# Side-chain swaps in a minibinder against a gp53-like domain

The target is a gp53-like domain-containing protein from Methylomonas sp. MV1.

Target sequence: MHRIDGAGHVGHMFVTEDAPTSRPPTEVTADWLNAIQEEICNFIESTGTVLNKFSNNQLLSVLTGGFQASMTTNGFVRLPLWLSGAMVQWGYVTCGGFGSTNFPFNVAFPNQVFGVGALWARSTYPGDSKNNPLSAYTVDLAHGVIENSGSSGVETCFYFAIGR

Starting binder: HSSDELERDNERMIRIDMLFMRMMQSAQNGEDTQKEYFQQMVELAKQSPILRVLMKFFFDEAMIQMLVDNMGLDEEDIRELLAQLD

Predicted structure:
Amino acid sequence: MHRIDGAGHVGHMFVTEDAPTSRPPTEVTADWLNAIQEEICNFIESTGTVLNKFSNNQLLSVLTGGFQASMTTNGFVRLPLWLSGAMVQWGYVTCGGFGSTNFPFNVAFPNQVFGVGALWARSTYPGDSKNNPLSAYTVDLAHGVIENSGSSGVETCFYFAIGR
Amino acid sequence: HSSDELERDNERMIRIDMLFMRMMQSAQNGEDTQKEYFQQMVELAKQSPILRVLMKFFFDEAMIQMLVDNMGLDEEDIRELLAQLD
């Protein structure tokens, strides 16, 4: 990308004609127009999108493509595909006493789960996790498991899952 | 070089995800390193205008309270670190 360098530019800025000073307007060059075109087209193509001359929303589509969010107590955020498409999910899970609890994520991860973490929900189990072990892992793209080794009671756990 | 900046932001986002998981593991294990991981996440996000916006979007009032309630992070510390993204 470059700033305008066509005839009549002033400090690489476009200027209009000024007849009193005999200043000509800046020439819009093909090289500058092609530089703008290539910056936009290369960005669109970098997402795997094929250019379509009958579509006038391709830049908008790639900028917003893949972005989803549900900012609730049991929610998720998926980033746009051009920004990794990373997803985080969170929520509360009621776990039985000592043992495992299988739970669904809010949405399935499309490709991979990087990891799952879980904590005791502070309002229901005020002890610390050092003495009340809790662990979490994934079983597939749509489900996690929380392992309660820290309480004999039914407890609420908070989880995070990260993936893409 | 906008494609180079986008690639660097993708790498930063991967590193932020990994730091978030380490912060979770720290809290899960009863360690006191959660603030250090959150600080490293903020330092990465500061390097990118896009990641500043996304970090501020994700860590809204409800998310801050969930972190305070569940991860043992101090609210004042979280807010002070997030303010660096302004």

Every structure and every effect on binding described here is computed, not measured.

## 1. Positions 57 and 62

Predicted binding improves after swapping binder phenylalanine 57 to glutamine and alanine 62 to arginine. In helix 3, Phe57 lies against target Phe67, Ala69 and Met71, while Gln57 keeps only Met71. In helix 4, Ala62 has no lasting contact, but the longer Arg62 hydrogen-bonds to target Thr73 and rests on Tyr92. That reach may help, though the swaps come together and the whole binder shifts. This variant becomes the parent sequence.

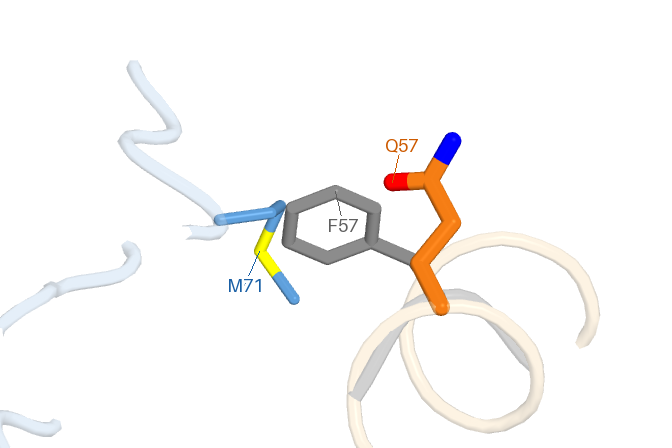
Phenylalanine 57 to glutamine beside target Met71, with the old binder laid onto the new pose, the old side chain gray, the new one orange and target residues blue. In every panel, a dashed line is a polar contact in that particular model; the description keeps to bonds found in a majority of the models.

## 2. Positions 54 and 62

With leucine 54 to proline and arginine 62 to alanine, predicted binding is far worse than that of the parent sequence. Leu54 in helix 3 normally touches target Val77, but the variant cannot be placed reliably. Proline lacks a backbone amide hydrogen and may disrupt the helix, while alanine cannot supply Arg62's hydrogen bond. Both swaps are dropped.

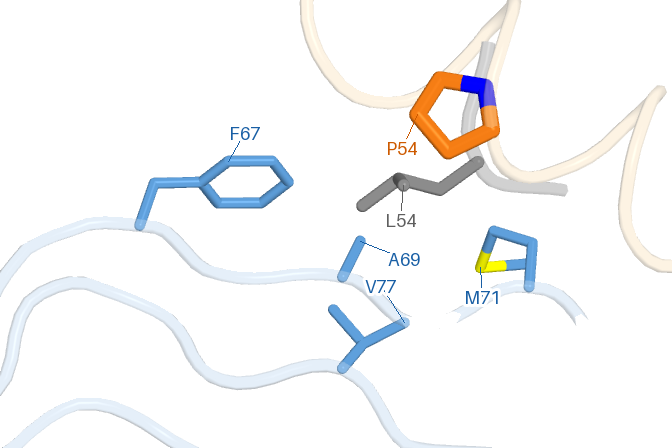
Leucine 54 to proline, laid onto the earlier pose near target Phe67, Ala69, Met71 and Val77.

## 3. Positions 54 and 70

Once leucine 54 to isoleucine and asparagine 70 to glutamate are introduced, the design becomes a much weaker binder in the model, with no dependable placement. Isoleucine branches close to the backbone and may fit poorly where Leu54 meets target Val77. Glutamate adds charge in helix 4, where Asn70 grazes target Trp120, Ala121 and Arg122. Either could be responsible, and neither is kept.

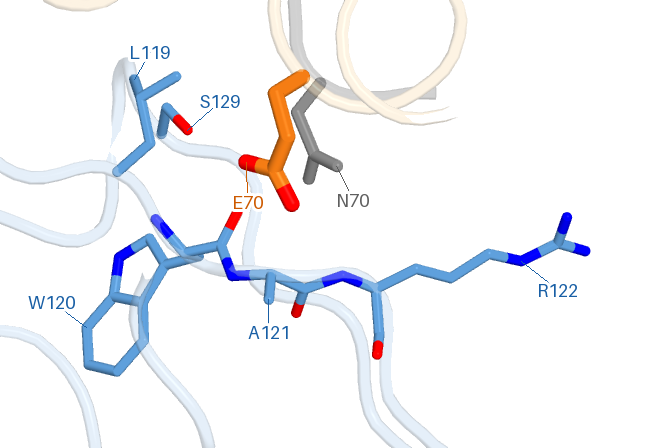
Asparagine 70 to glutamate, laid onto the earlier pose near target Trp120, Ala121 and Arg122.

## 4. Positions 10, 14 and 70

Computed binding deteriorates sharply after asparagine 10 to arginine, isoleucine 14 to phenylalanine and asparagine 70 to arginine. In helix 1 of the parent sequence, Asn10 touches target Leu79 and hydrogen-bonds to the backbone of Ala86, which Ile14 also contacts. All the replacements are larger, so crowding is plausible, but the variant's position is too uncertain to tell. The parent sequence stays.

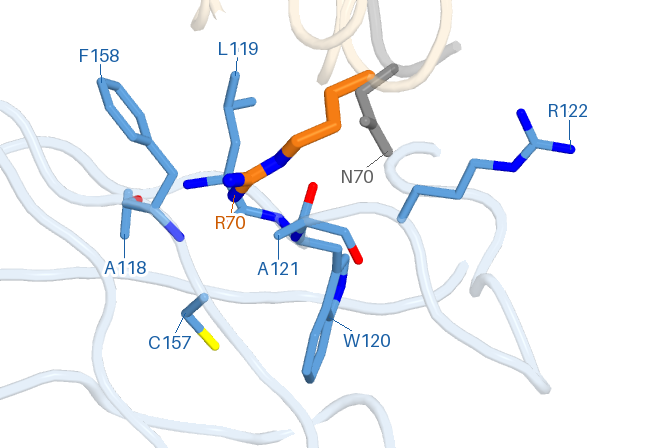
Asparagine 70 to arginine, laid onto the earlier pose near target Trp120, Ala121, Arg122 and Phe158.

## 5. Position 20

After phenylalanine 20 to leucine, predicted binding is on par with that of the parent sequence. Phe20 in helix 1 sits on target Phe158 and Phe160, and leucine retains only Phe160. The binder shifts, losing contact with target Ala86 while its Ala27 meets target Leu119. A smaller hydrophobic side chain seems adequate here, but Phe20 is retained.

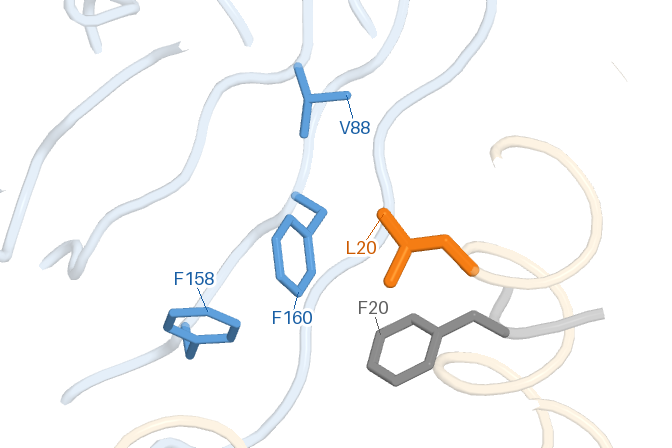
Phenylalanine 20 to leucine beside target Val88, Phe158 and Phe160.

## 6. Positions 17 and 54

Once aspartate 17 to tyrosine and leucine 54 to histidine are in place, the design is expected to be a far weaker binder. Asp17 in helix 1 lies against target Val88, Phe160 and Ile162, and tyrosine loses Ile162. His54 gives up target Val77 and finds no stable partner. A bulky ring at 17 and a polar one at 54 may each suit this hydrophobic surface poorly. Both are discarded.

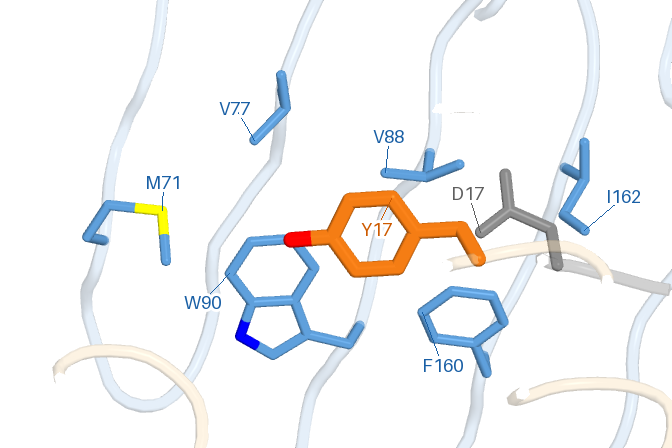
Aspartate 17 to tyrosine among target Val88, Trp90, Phe160 and Ile162.

## 7. Position 13

Modelled binding improves after methionine 13 to phenylalanine. Met13 in helix 1 contacts target Val77, Leu79, Ala86, Met87 and Val88, and Phe13 keeps all but Met87. The benefit therefore probably lies in the quality of the fit: a flat, rigid ring can cover this nonpolar patch with less flexibility to give up than methionine. Phe13 joins the parent sequence.

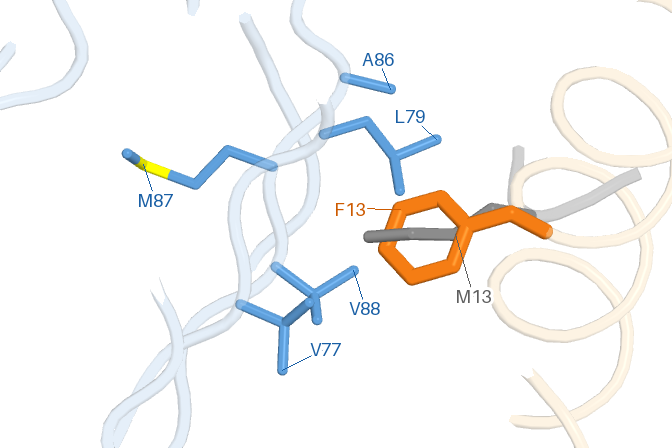
Methionine 13 to phenylalanine against target Val77, Leu79, Ala86, Met87 and Val88.

## 8. Positions 7, 20 and 29

With glutamate 7 to aspartate, phenylalanine 20 to asparagine and asparagine 29 to glycine, computed binding is much worse than that of the parent sequence. No trustworthy arrangement emerges. Binder Glu7 only brushes target Leu83, as Asn29 does target Ser129 and Lys130. Putting a polar amide against target Phe158 and Phe160 is a likely cost, although aspartate and glycine could also loosen helix 1. None is carried forward.

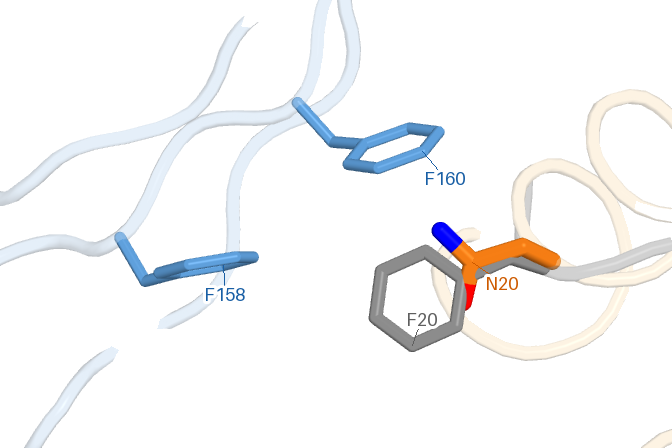
Phenylalanine 20 to asparagine, laid onto the earlier pose beside target Phe158 and Phe160.

## 9. Positions 6, 10 and 17

Once leucine 6 to glutamine, asparagine 10 to alanine and aspartate 17 to serine are introduced, the design becomes a tighter binder by prediction. Gln6 keeps Leu6's contact with target Trp82 and adds Leu83. Ala10 only skims target Leu79 and Leu83, giving up Asn10's hydrogen bonds to the Leu83 backbone and Ser84. Ser17 stays on target Phe160 and Ile162 but leaves Val88.

Removing a charge from that oily surface may help, though no swap is isolated. Elsewhere, binder Arg62 loses its bond to target Thr73, and binder Asp69 gains a backbone hydrogen bond with target Gly127. All three swaps enter the parent sequence.

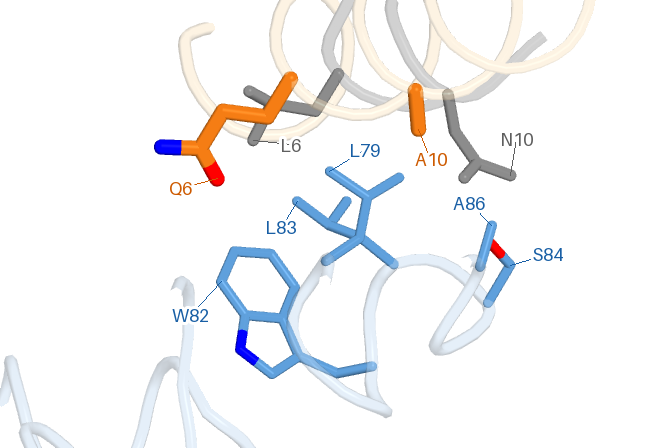
Asparagine 10 to alanine and leucine 6 to glutamine beside target Leu79, Trp82, Leu83 and Ser84.

## 10. Positions 10, 28 and 69

Predicted binding deteriorates after alanine 10 to methionine, glutamine 28 to glutamate and aspartate 69 to alanine. Met10 sits more firmly on target Leu79 and Leu83. Gln28 in helix 1 hydrogen-bonds to the backbone of target Ala118 and Leu134, whereas glutamate, which has no side-chain donor, makes only glancing contact. Ala69 in helix 4 loses target Ser123 and Gly127. These losses may together outweigh the added packing, and the swaps are dropped.

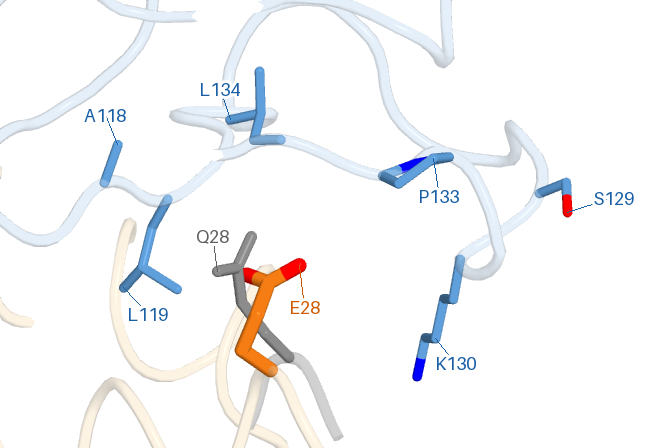
Glutamine 28 to glutamate near target Ala118, Leu119, Pro133 and Leu134.

## 11. Positions 13 and 58

After phenylalanine 13 to tryptophan and phenylalanine 58 to leucine, modelled binding is far worse than that of the parent sequence. Trp13 holds target Leu79 and Val88 but loses Val77 and Ala86. In helix 3, Phe58 spans target Met71, Trp90 and Phe160, while leucine reaches only Trp90. One replacement may be too large and the other too small. Both phenylalanines stay.

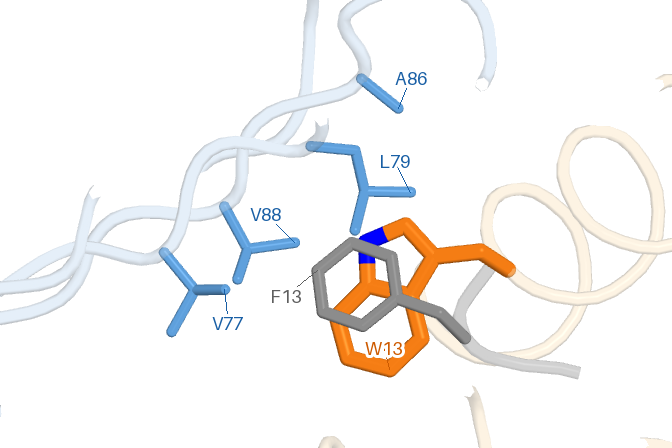
Phenylalanine 13 to tryptophan against target Val77, Leu79, Ala86 and Val88.

## 12. Positions 7 and 24

Once glutamate 7 to aspartate and methionine 24 to glutamate are made, the design is predicted to be a weaker binder. The shorter Asp7 loosens contact with target Leu83. Met24 in helix 1 lies across target Gly117, Ala118, Leu119, Phe158 and Phe160, but Glu24 keeps only Leu119. A carboxylate is costly to bury on such nonpolar strands, making it the likelier cause. Neither swap is kept.

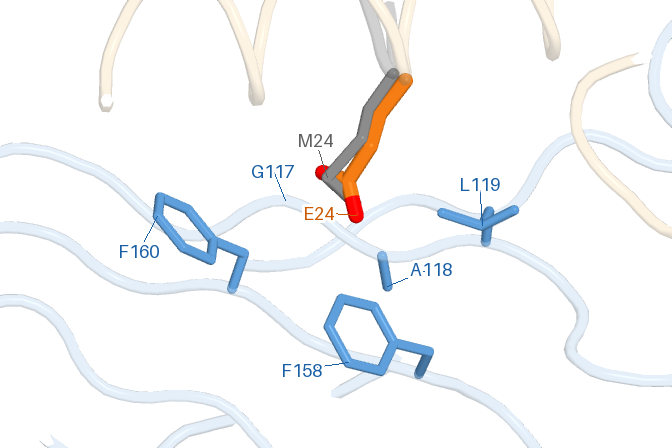
Methionine 24 to glutamate over target Gly117, Ala118, Leu119, Phe158 and Phe160.

## 13. Position 28

Computed binding remains comparable after glutamine 28 to arginine. Arg28 loses the hydrogen bonds to the backbone of target Ala118 and Leu134, along with the packing against Leu119 and Pro133. Binder Asp9, Phe13 and Leu51 meanwhile pick up target Phe67, which may compensate. Gln28's bonds thus look dispensable, a caution against blaming their loss alone in round 10. The parent sequence is unchanged.

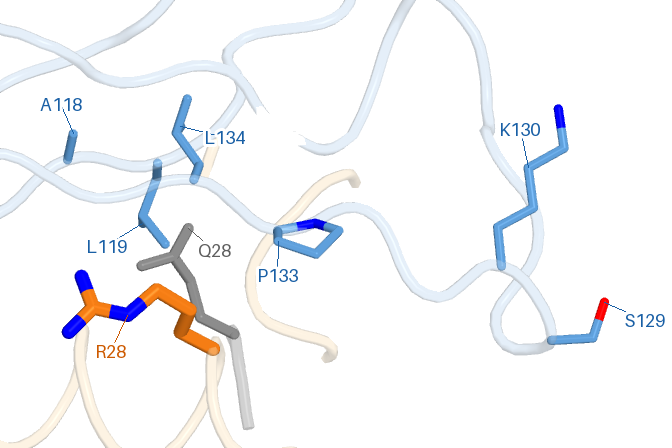
Glutamine 28 to arginine near target Ala118, Leu119, Pro133 and Leu134.

## 14. Positions 13 and 24

With phenylalanine 13 to tyrosine and methionine 24 to asparagine, expected binding is much worse than that of the parent sequence. Tyr13 preserves the ring's contacts and adds hydrogen bonds to the backbone of target Val77 and Val88. Asn24, like Glu24 before it, retains only target Leu119. The repeated loss points toward position 24, although burying tyrosine's hydroxyl could carry its own cost. Both swaps are dropped.

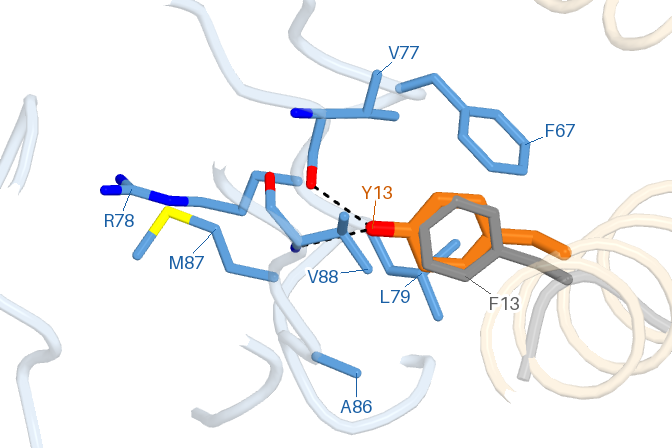
Phenylalanine 13 to tyrosine among target Val77, Leu79, Ala86 and Val88.

## 15. Position 17

Once serine 17 to alanine is introduced, the design is neither a tighter nor a weaker binder in the model. Alanine touches target Phe160 and Ile162 just as serine does. The hydroxyl appears unnecessary, which fits a site that suits a small, uncharged side chain. Ser17 stays.

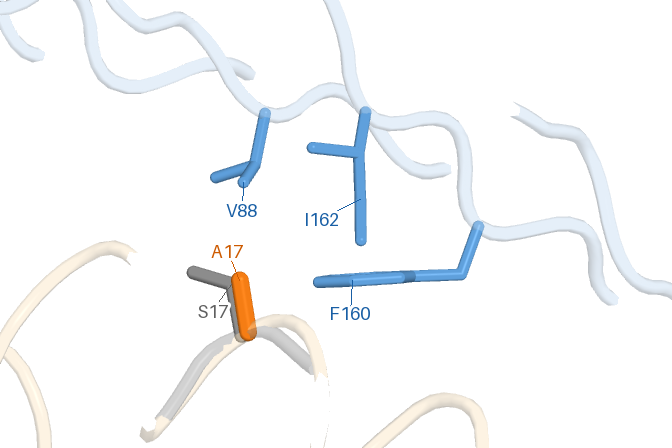
Serine 17 to alanine beside target Val88, Phe160 and Ile162.

## 16. Positions 20, 66 and 71

Predicted binding remains comparable after phenylalanine 20 to tryptophan, methionine 66 to arginine and methionine 71 to isoleucine. Trp20 still covers target Phe158 and Phe160. In helix 4, Arg66 keeps target Ala121 and trades Phe158 for Tyr92, while Ile71 preserves the contact with target Leu119. Most packing survives, which probably explains the tolerance, though opposing effects could cancel. The parent sequence is retained.

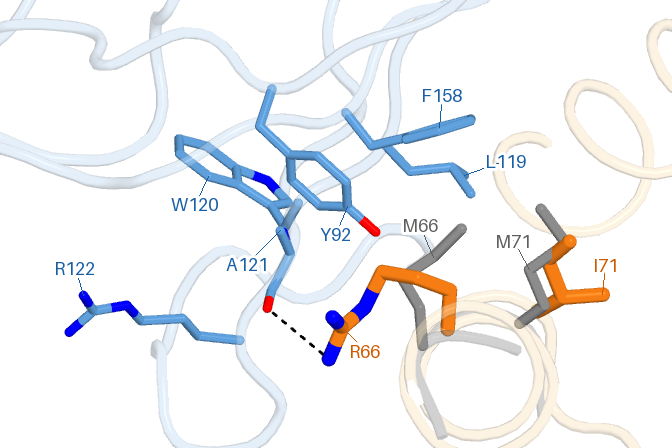
Methionine 66 to arginine and methionine 71 to isoleucine near target Tyr92, Leu119, Ala121 and Phe158.

## The resulting design

The best design comes from round 9 and carries Gln6, Ala10, Phe13, Ser17, Gln57 and Arg62. Its interface is modelled with confidence, and its predicted binding is far better than that of the starting binder.

Final binder: HSSDEQERDAERFIRISMLFMRMMQSAQNGEDTQKEYFQQMVELAKQSPILRVLMKQFFDERMIQMLVDNMGLDEEDIRELLAQLD

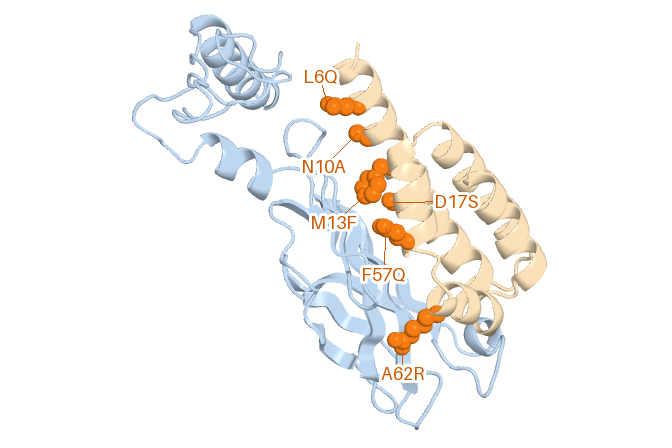
The whole final complex, with the target pale blue, the binder pale orange and side chains that differ from the start as orange spheres.

## What this target wants

The predictions favor hydrophobic coverage of the target's strands, led by binder helix 1. Phenylalanine at 13, against target Val77, Leu79, Ala86 and Val88, is the only gain traced to a single swap. Binder position 17 suits serine or alanine, and position 20 accepts phenylalanine, leucine or, in combination, tryptophan over target Phe160. Binder Met21 and Met24 cover the strand around target Gly117, and Phe58 reaches target Met71, Trp90 and Phe160.

The edges appear more forgiving. Binder position 28 takes glutamine or arginine, and Arg66 with Ile71 is tolerated alongside Trp20. Binder Gln6, Ala10, Gln57 and Arg62 are favored as parts of combinations.

The predictions argue against polar or charged residues at binder positions 20 and 24, larger rings at 13 or 17, shrinking Phe58, replacing Leu54, and adding charge at Asn70. Each warning comes from combined swaps and is provisional. Overall, well-fitted nonpolar packing appears to count for more in the predictions than extra hydrogen bonds.